Biochemist: The target is a UBX domain-containing protein from Aspergillus, possibly just one domain of it: MSDRKRVIIRFDWDKFNDVNEKVINIIREDTGTDQFIVQPSYPPVYHPPPLSEDAIEKLKALDGVQLTFPDDEE

The starting binder is a nanobody: QVQLQESGGGLVQPGGSLRLSCAASGSIFSIFLMGWYRQAPGKQREQVATIFRPGRTNYADSVKGRFTISRDNAKNTVYLQMNSLKPEDTAVYYCNAMKLGGSYRFSRSWGQGTQVTVSS

Predicted starting complex, target first:
Amino acid sequence: MSDRKRVIIRFDWDKFNDVNEKVINIIREDTGTDQFIVQPSYPPVYHPPPLSEDAIEKLKALDGVQLTFPDDEE
Amino acid sequence: QVQLQESGGGLVQPGGSLRLSCAASGSIFSIFLMGWYRQAPGKQREQVATIFRPGRTNYADSVKGRFTISRDNAKNTVYLQMNSLKPEDTAVYYCNAMKLGGSYRFSRSWGQGTQVTVSS
Repeated sequence: MSDRKRVIIRFDWDKFNDVNEKVINIIREDTGTDQFIVQPSYPPVYHPPPLSEDAIEKLKALDGVQLTFPDDEE
Repeated sequence: QVQLQESGGGLVQPGGSLRLSCAASGSIFSIFLMGWYRQAPGKQREQVATIFRPGRTNYADSVKGRFTISRDNAKNTVYLQMNSLKPEDTAVYYCNAMKLGGSYRFSRSWGQGTQVTVSS
């Protein structure tokens, strides 16, 4: 069973359209929901449920996606 | 609830132009971002253009310089001006609204789609 981490997802301004559908699909496939907390900026900031290591690695591979791990002290 | 109604699709020759419209109704104050998606047969749906406000627009690389998204706030209508159309632009085009529901939960509303066919 993989450990899950909270992650905050941000987008580069000019990559949002190319990558957003992939991000939403990764969250939905990993958590079972695409209804998560969002800060309604442009680009928006996503606060999904905790994600698996596999989902996090998929997100890290996407161009224009920045992850912050609020539970990490380092 | 938000209802979205697309119009303006059709058959056009390569190099031609079309203007799509998307009228939003219902709980429109919940919408924070609108956009256009498209889906060609056998392909995944892709996000084509988004608008937050005039001057705050963005596009997929495949359509930059050819498509322009705009908004008429008085009519709650978003437009997609499609110029220099190519056969590769053939798809069903869907209007999309990104919404905050109760407890700030993200959700999306979709129109039923309008067909754009680019063919000789």

Where does it sit?

Structural biologist: On a surface that includes the target's helical W13, F16, N17, E21 and I24, strand residues I37 and V38, and loop residues D34 to F36, P40, Y42 and P44. Numbering is sequential along each chain, with no antibody scheme. All structures and outcomes here are computed predictions, untested by experiment. Each round is compared with the best design so far, the reference.

Biochemist: Is the N58D variant a weaker or stronger partner for the target?

Structural biologist: Apparently neither, by prediction. In CDR2, N58 hydrogen-bonds to the target's W13 backbone and, through its own backbone, to N17. Aspartate instead bonds to and rests against the target's Y42, while the binder's A49 backbone picks up N17. The trade seems even, and N58 stays.

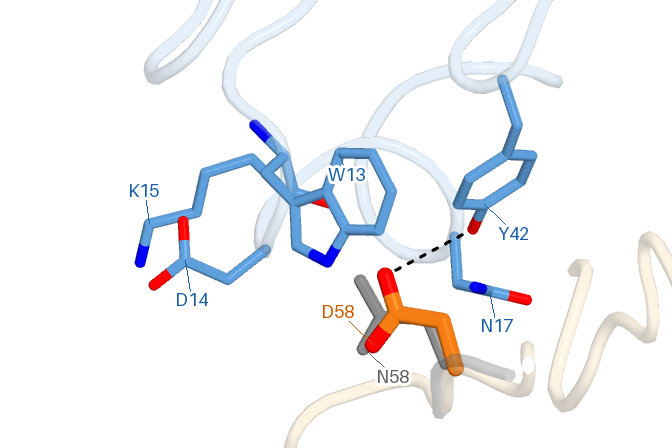
N58D near the target's W13, N17 and Y42, with the old side chain gray, the new one orange and target residues blue. Throughout, dashed lines are the polar contacts of just the one model drawn; the text counts only contacts that most of the models share.

Biochemist: If F32L went into the binder, would the complex be more or less stable?

Structural biologist: Less stable, the prediction says. F32, in CDR1, lies against the target's V38 and P40. The leucine variant has no reliable placement, so I can only infer that the ring's broad face matters. We keep F32.

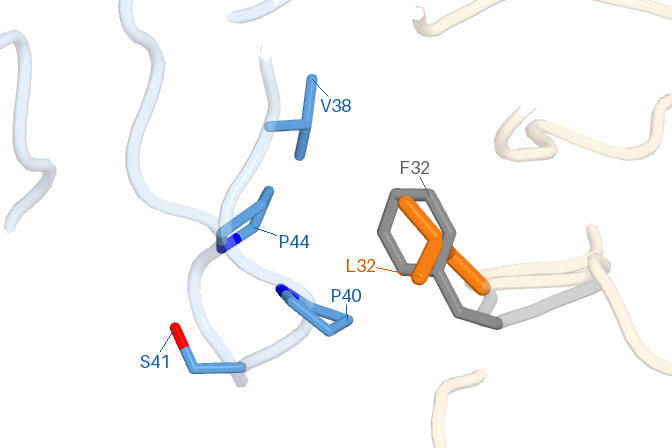
F32L with the target's V38, P40 and P44.

Biochemist: Does L33M reduce the binder's affinity?

Structural biologist: No, it is predicted to raise it. This CDR1 side chain keeps the target's F16 and exchanges Y42 for P44. The binder's F32 shifts from V38 to P44, F52 gains W13, and P54 gains Y42. Flexible, unbranched methionine may let its neighbours settle onto this hydrophobic patch. This becomes the reference.

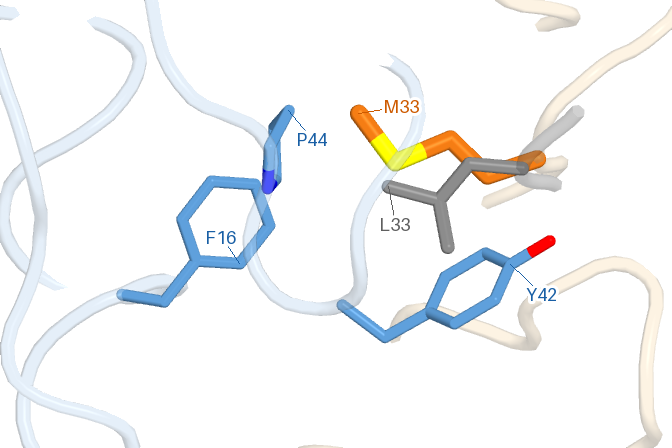
L33M with the target's F16, Y42 and P44.

Biochemist: Would the N58W variant lose grip on the target?

Structural biologist: Yes, its modelled grip loosens greatly. N58 bonds to the target's W13 backbone and nestles against W13 and N17. With tryptophan, no dependable binding arrangement emerges. Since aspartate is tolerated, bulk is the likely problem, and N58 remains.

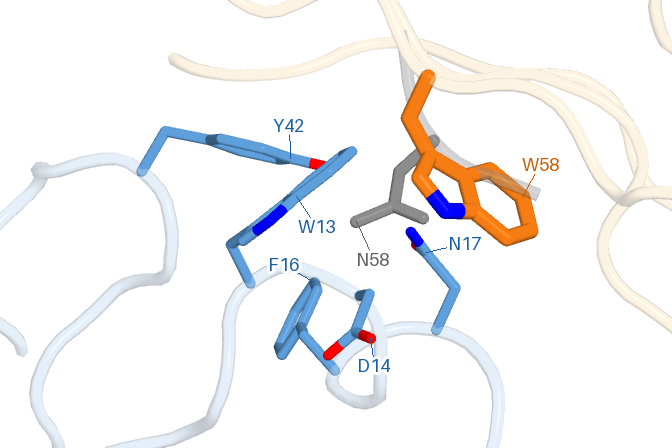
N58W with the target's W13, F16, N17 and Y42.

Biochemist: Would P54F hurt the binder's grip?

Structural biologist: Yes, it is expected to weaken binding. P54, in CDR2, rests on the target's Y42, whereas phenylalanine finds no lasting partner. The binder's R56 picks up Y42, but F32 loses P44 and L100 loses V38. Proline may hold the loop in a useful shape, and it stays.

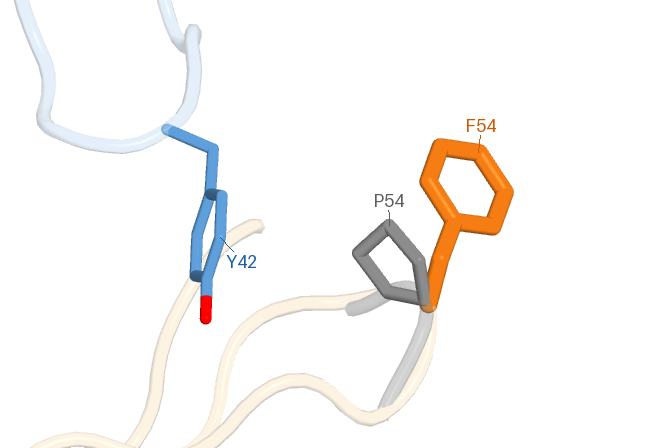
P54F beside the target's Y42.

Biochemist: What happens to binding in the T57L variant?

Structural biologist: It likely goes down, and steeply, in the model. T57, in CDR2, only grazes the target's W13, and the leucine variant cannot be placed with confidence. So faint a contact doesn't explain the drop. We keep threonine.

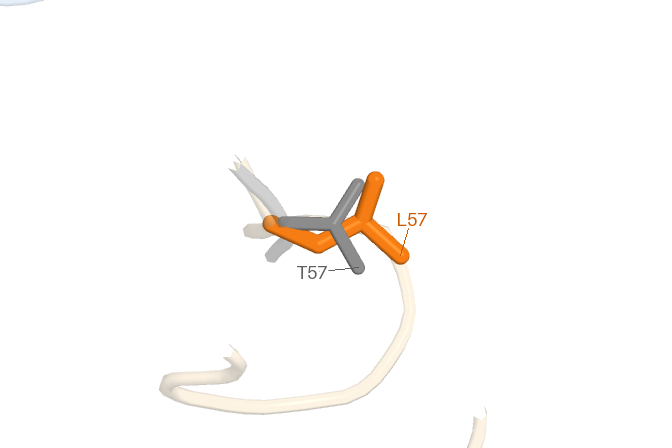
T57L, with no target residue close enough to draw.

Biochemist: Is the M34V variant a weaker or stronger partner?

Structural biologist: Stronger, the prediction suggests. Neither side chain at this CDR1 position keeps in touch with the target, and the binder's M33 and F52 actually lose the target's P44 and P43, respectively. The contacts don't account for the gain, though altered packing inside the nanobody might. V34 joins the reference.

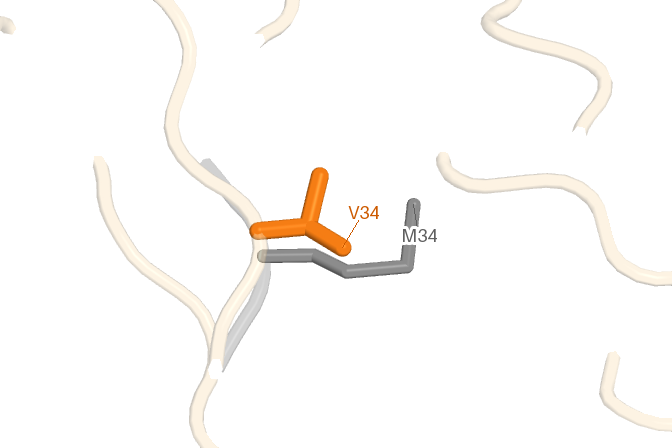
M34V, with no target residue close enough to draw.

Biochemist: If R53N and M98I went in together, would the complex be more or less stable?

Structural biologist: Less stable, as computed. R53 in CDR2 brushes the target's Y42, and M98 in CDR3 brushes N20, I24 and Y46. Both shorter replacements lose those touches, though the binder's R56 settles against Y42. Neither edit can be blamed individually, and neither is kept.

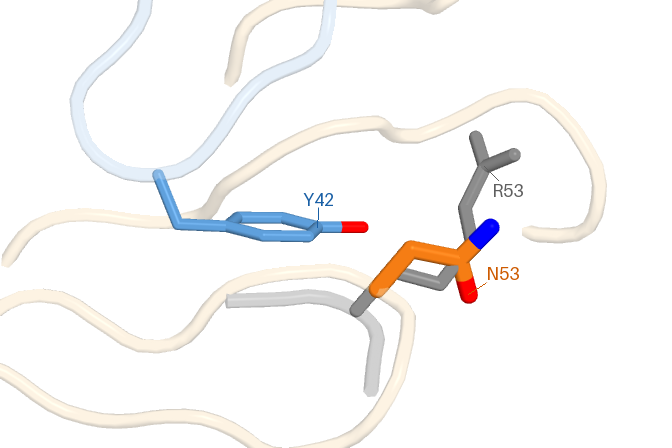
R53N, one of the paired edits, near the target's Y42.

Biochemist: Does R56I reduce affinity?

Structural biologist: No, predicted affinity rises. R56, in CDR2, leans on the target's W13 and hydrogen-bonds to the Y42 backbone. Isoleucine gives up that bond but packs against both residues, so a compact hydrophobic group seems to suit these aromatics. The binder's F106 also gains the target's Q35, while N58 loses its packing on N17. I56 is carried forward.

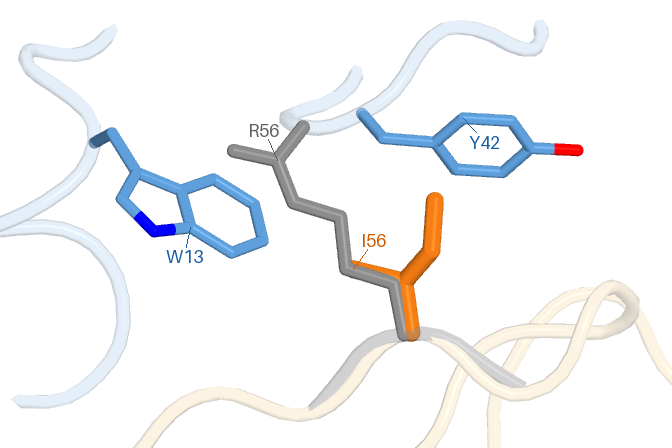
R56I with the target's W13 and Y42.

Biochemist: Would the Y104H variant lose grip?

Structural biologist: Yes, its grip is predicted to loosen. Y104, in CDR3, makes a backbone-to-backbone hydrogen bond with the target's V38 and covers P40. Histidine keeps the bond but loses P40, perhaps because its ring is smaller and more polar. The binder's D61 also loses its backbone bond to the target's D18. Tyrosine stays.

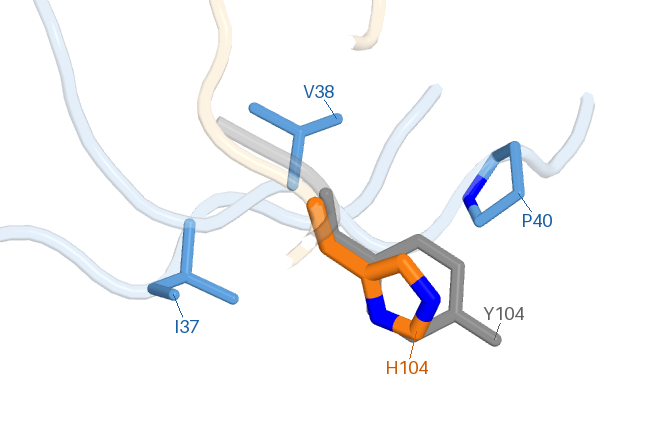
Y104H with the target's I37, V38 and P40.

Biochemist: Would F32L hurt the grip of the current reference?

Structural biologist: Yes, it would greatly weaken modelled binding. F32 now spans the target's P40, Y42 and P44, while leucine reaches only P40. The binder's F52 slips from P44 to P43, and I56 loses Y42. Aromatic rings stack well against prolines, which may be why leucine falls short in both backgrounds. F32 remains.

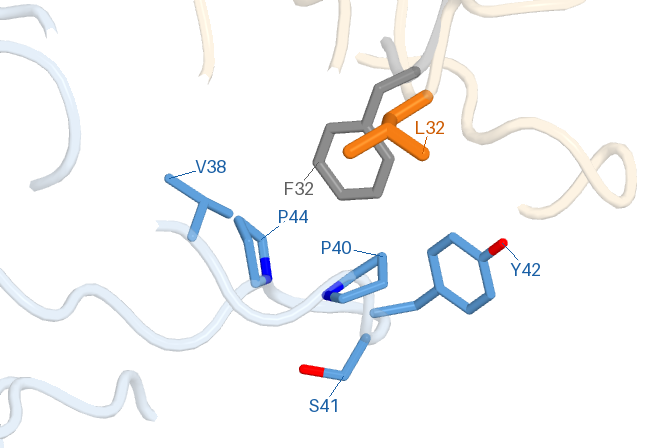
F32L with the target's P40, Y42 and P44.

Biochemist: What happens to binding with F106N?

Structural biologist: It is predicted to go down. F106, in CDR3, lies across the target's D34, Q35, F36 and V38, pairing backbones with F36. Asparagine merely skims D34 and Q35, that backbone bond disappears, and the binder's R108 leaves the target's I24. A short polar group probably cannot cover this partly hydrophobic surface, so the edit is dropped.

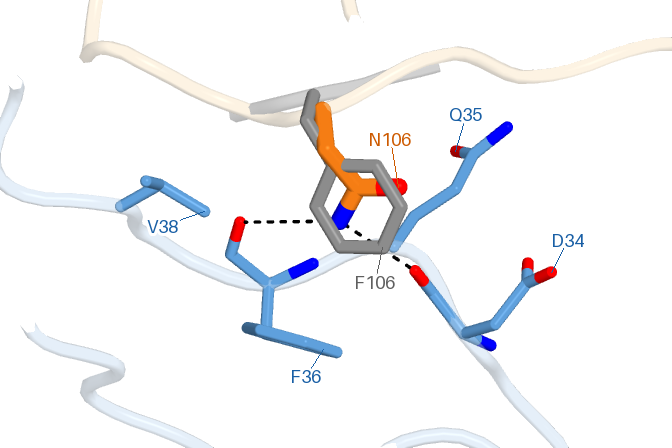
F106N with the target's D34, Q35, F36 and V38.

Biochemist: Is the F32T variant a weaker or stronger partner?

Structural biologist: Much weaker, it appears from the model. Threonine holds none of the ring's contacts with the target's P40, Y42 and P44, although the binder's M33 regains P44. As with leucine, it seems too small to span the patch. We keep F32.

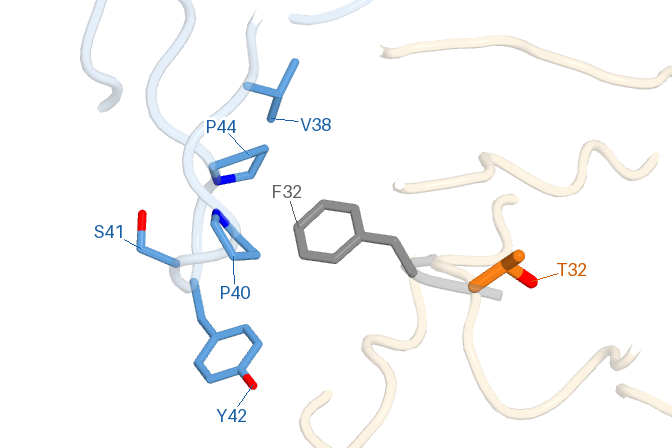
F32T with the target's P40, Y42 and P44.

Biochemist: With Y104E, would the complex be more or less stable?

Structural biologist: Less stable, by prediction. Like histidine, glutamate preserves the backbone bond to the target's V38 but gives up P40. An unfavorable approach between the binder's R108 and the target's R28 disappears, apparently without compensating. Both substitutions point to tyrosine's cover of P40, and Y104 stays.

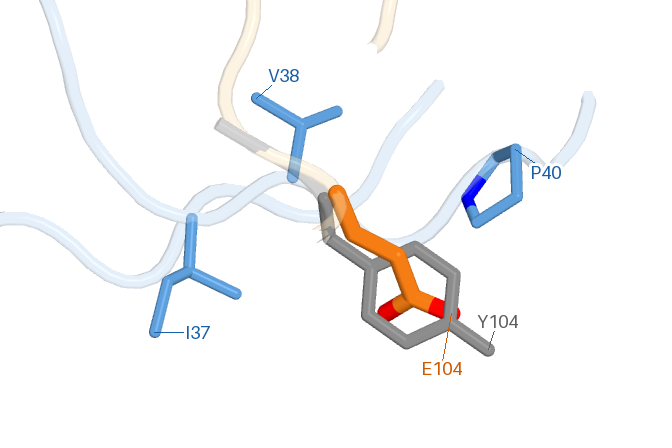
Y104E with the target's I37, V38 and P40.

Biochemist: Does S107A reduce affinity?

Structural biologist: Yes, it reduces computed affinity. S107, in CDR3, only just meets the target's Q35, and alanine loses that contact. The binder's L100 and Y104 also let go of the target's V38, and F106 leaves Q35. The hydroxyl may help position the loop, so alanine is not adopted.

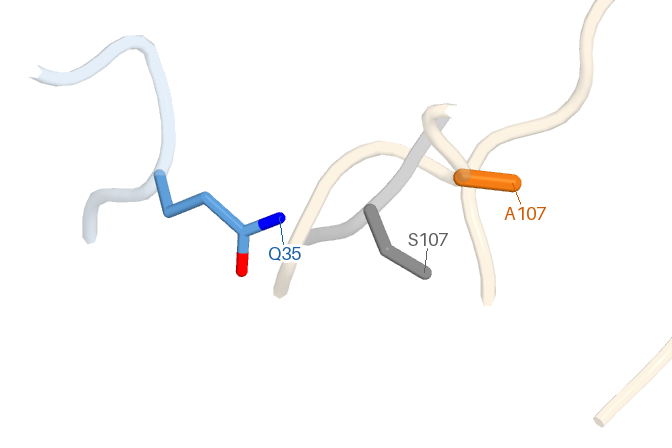
S107A beside the target's Q35.

Biochemist: Would a variant with M33I and S103Y lose grip?

Structural biologist: Yes, its predicted grip loosens sharply. Position 33 trades the target's F16 for P44, while in CDR3 the tyrosine packs against the target's I37, which serine only grazes. The binder's F106 gains I24 but loses D34 and Q35. Losing F16 could matter, but the two effects cannot be separated. Both edits are discarded.

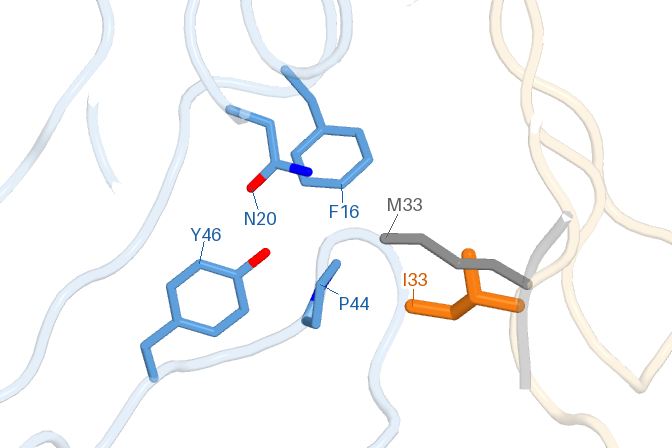
M33I, one of the paired edits, with the target's F16, N20, P44 and Y46.

Biochemist: Would F106M with S107T hurt the grip?

Structural biologist: No, the pair is expected to improve it. Methionine keeps the target's D34, F36 and V38, along with the F36 backbone bond, and exchanges Q35 for I24. Threonine firms up serine's faint contact with Q35, which the binder's R105 also joins. A pliable hydrophobic chain beside a hydroxyl-bearing residue plausibly fits well, though neither edit earns separate credit. Both enter the reference.

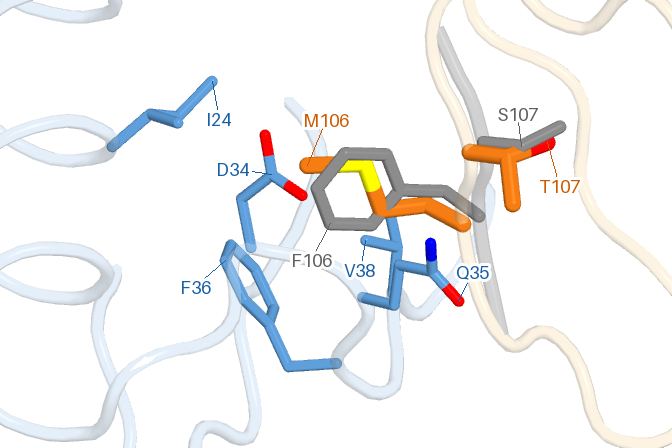
F106M and S107T with the target's I24, D34, Q35, F36 and V38.

Biochemist: What happens to binding with S103G?

Structural biologist: It likely stays put, according to the model. Serine and glycine alike make only glancing contact with the target's I37, so this side chain seems to contribute little. S103 stays.

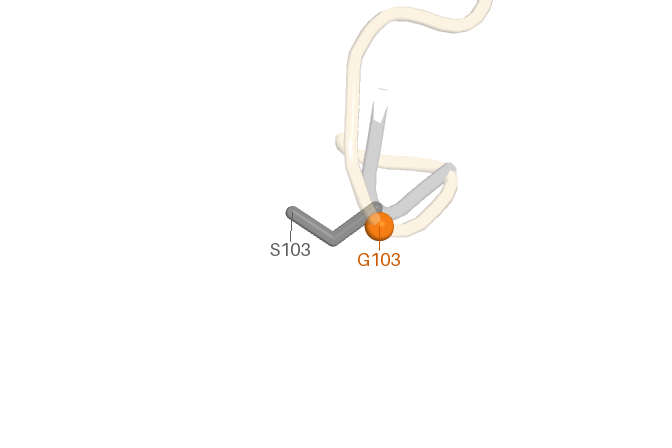
S103G, with no target residue close enough to draw.

Biochemist: Which design is best overall?

Structural biologist: The one carrying L33M, M34V, R56I, F106M and S107T, with a confidently modelled interface and far better predicted binding than the start: QVQLQESGGGLVQPGGSLRLSCAASGSIFSIFMVGWYRQAPGKQREQVATIFRPGITNYADSVKGRFTISRDNAKNTVYLQMNSLKPEDTAVYYCNAMKLGGSYRMTRSWGQGTQVTVSS

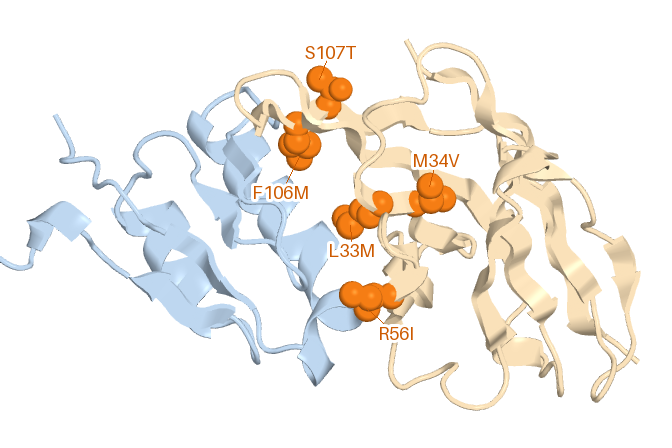
The final complex, with the target pale blue, the binder pale orange and side chains that differ from the start as orange spheres.

Biochemist: So what does this target want from a binder?

Structural biologist: The predictions favor hydrophobic cover for the target's W13, F16, P40, Y42 and P44. On the binder, that means aromatic F32 and F52, methionine at 33, proline at 54 and isoleucine at 56. In CDR3, they favor Y104 over the target's P40, a sizeable hydrophobic residue at 106 and a small hydroxyl-bearing one at 107, with the backbones of 104 and 106 bonded to the target's V38 and F36.

The binder's polar Q47, T50 and N58 meet the target's N17, and R108 forms a salt bridge with E21, though of these only position 58 is varied here. The predictions argue against shrinking F32, adding bulk at 54, 57 or 58, putting histidine or glutamate at 104, and placing a short polar group at 106. They also favor valine at 34, a reminder that residues with little or no target contact can still matter.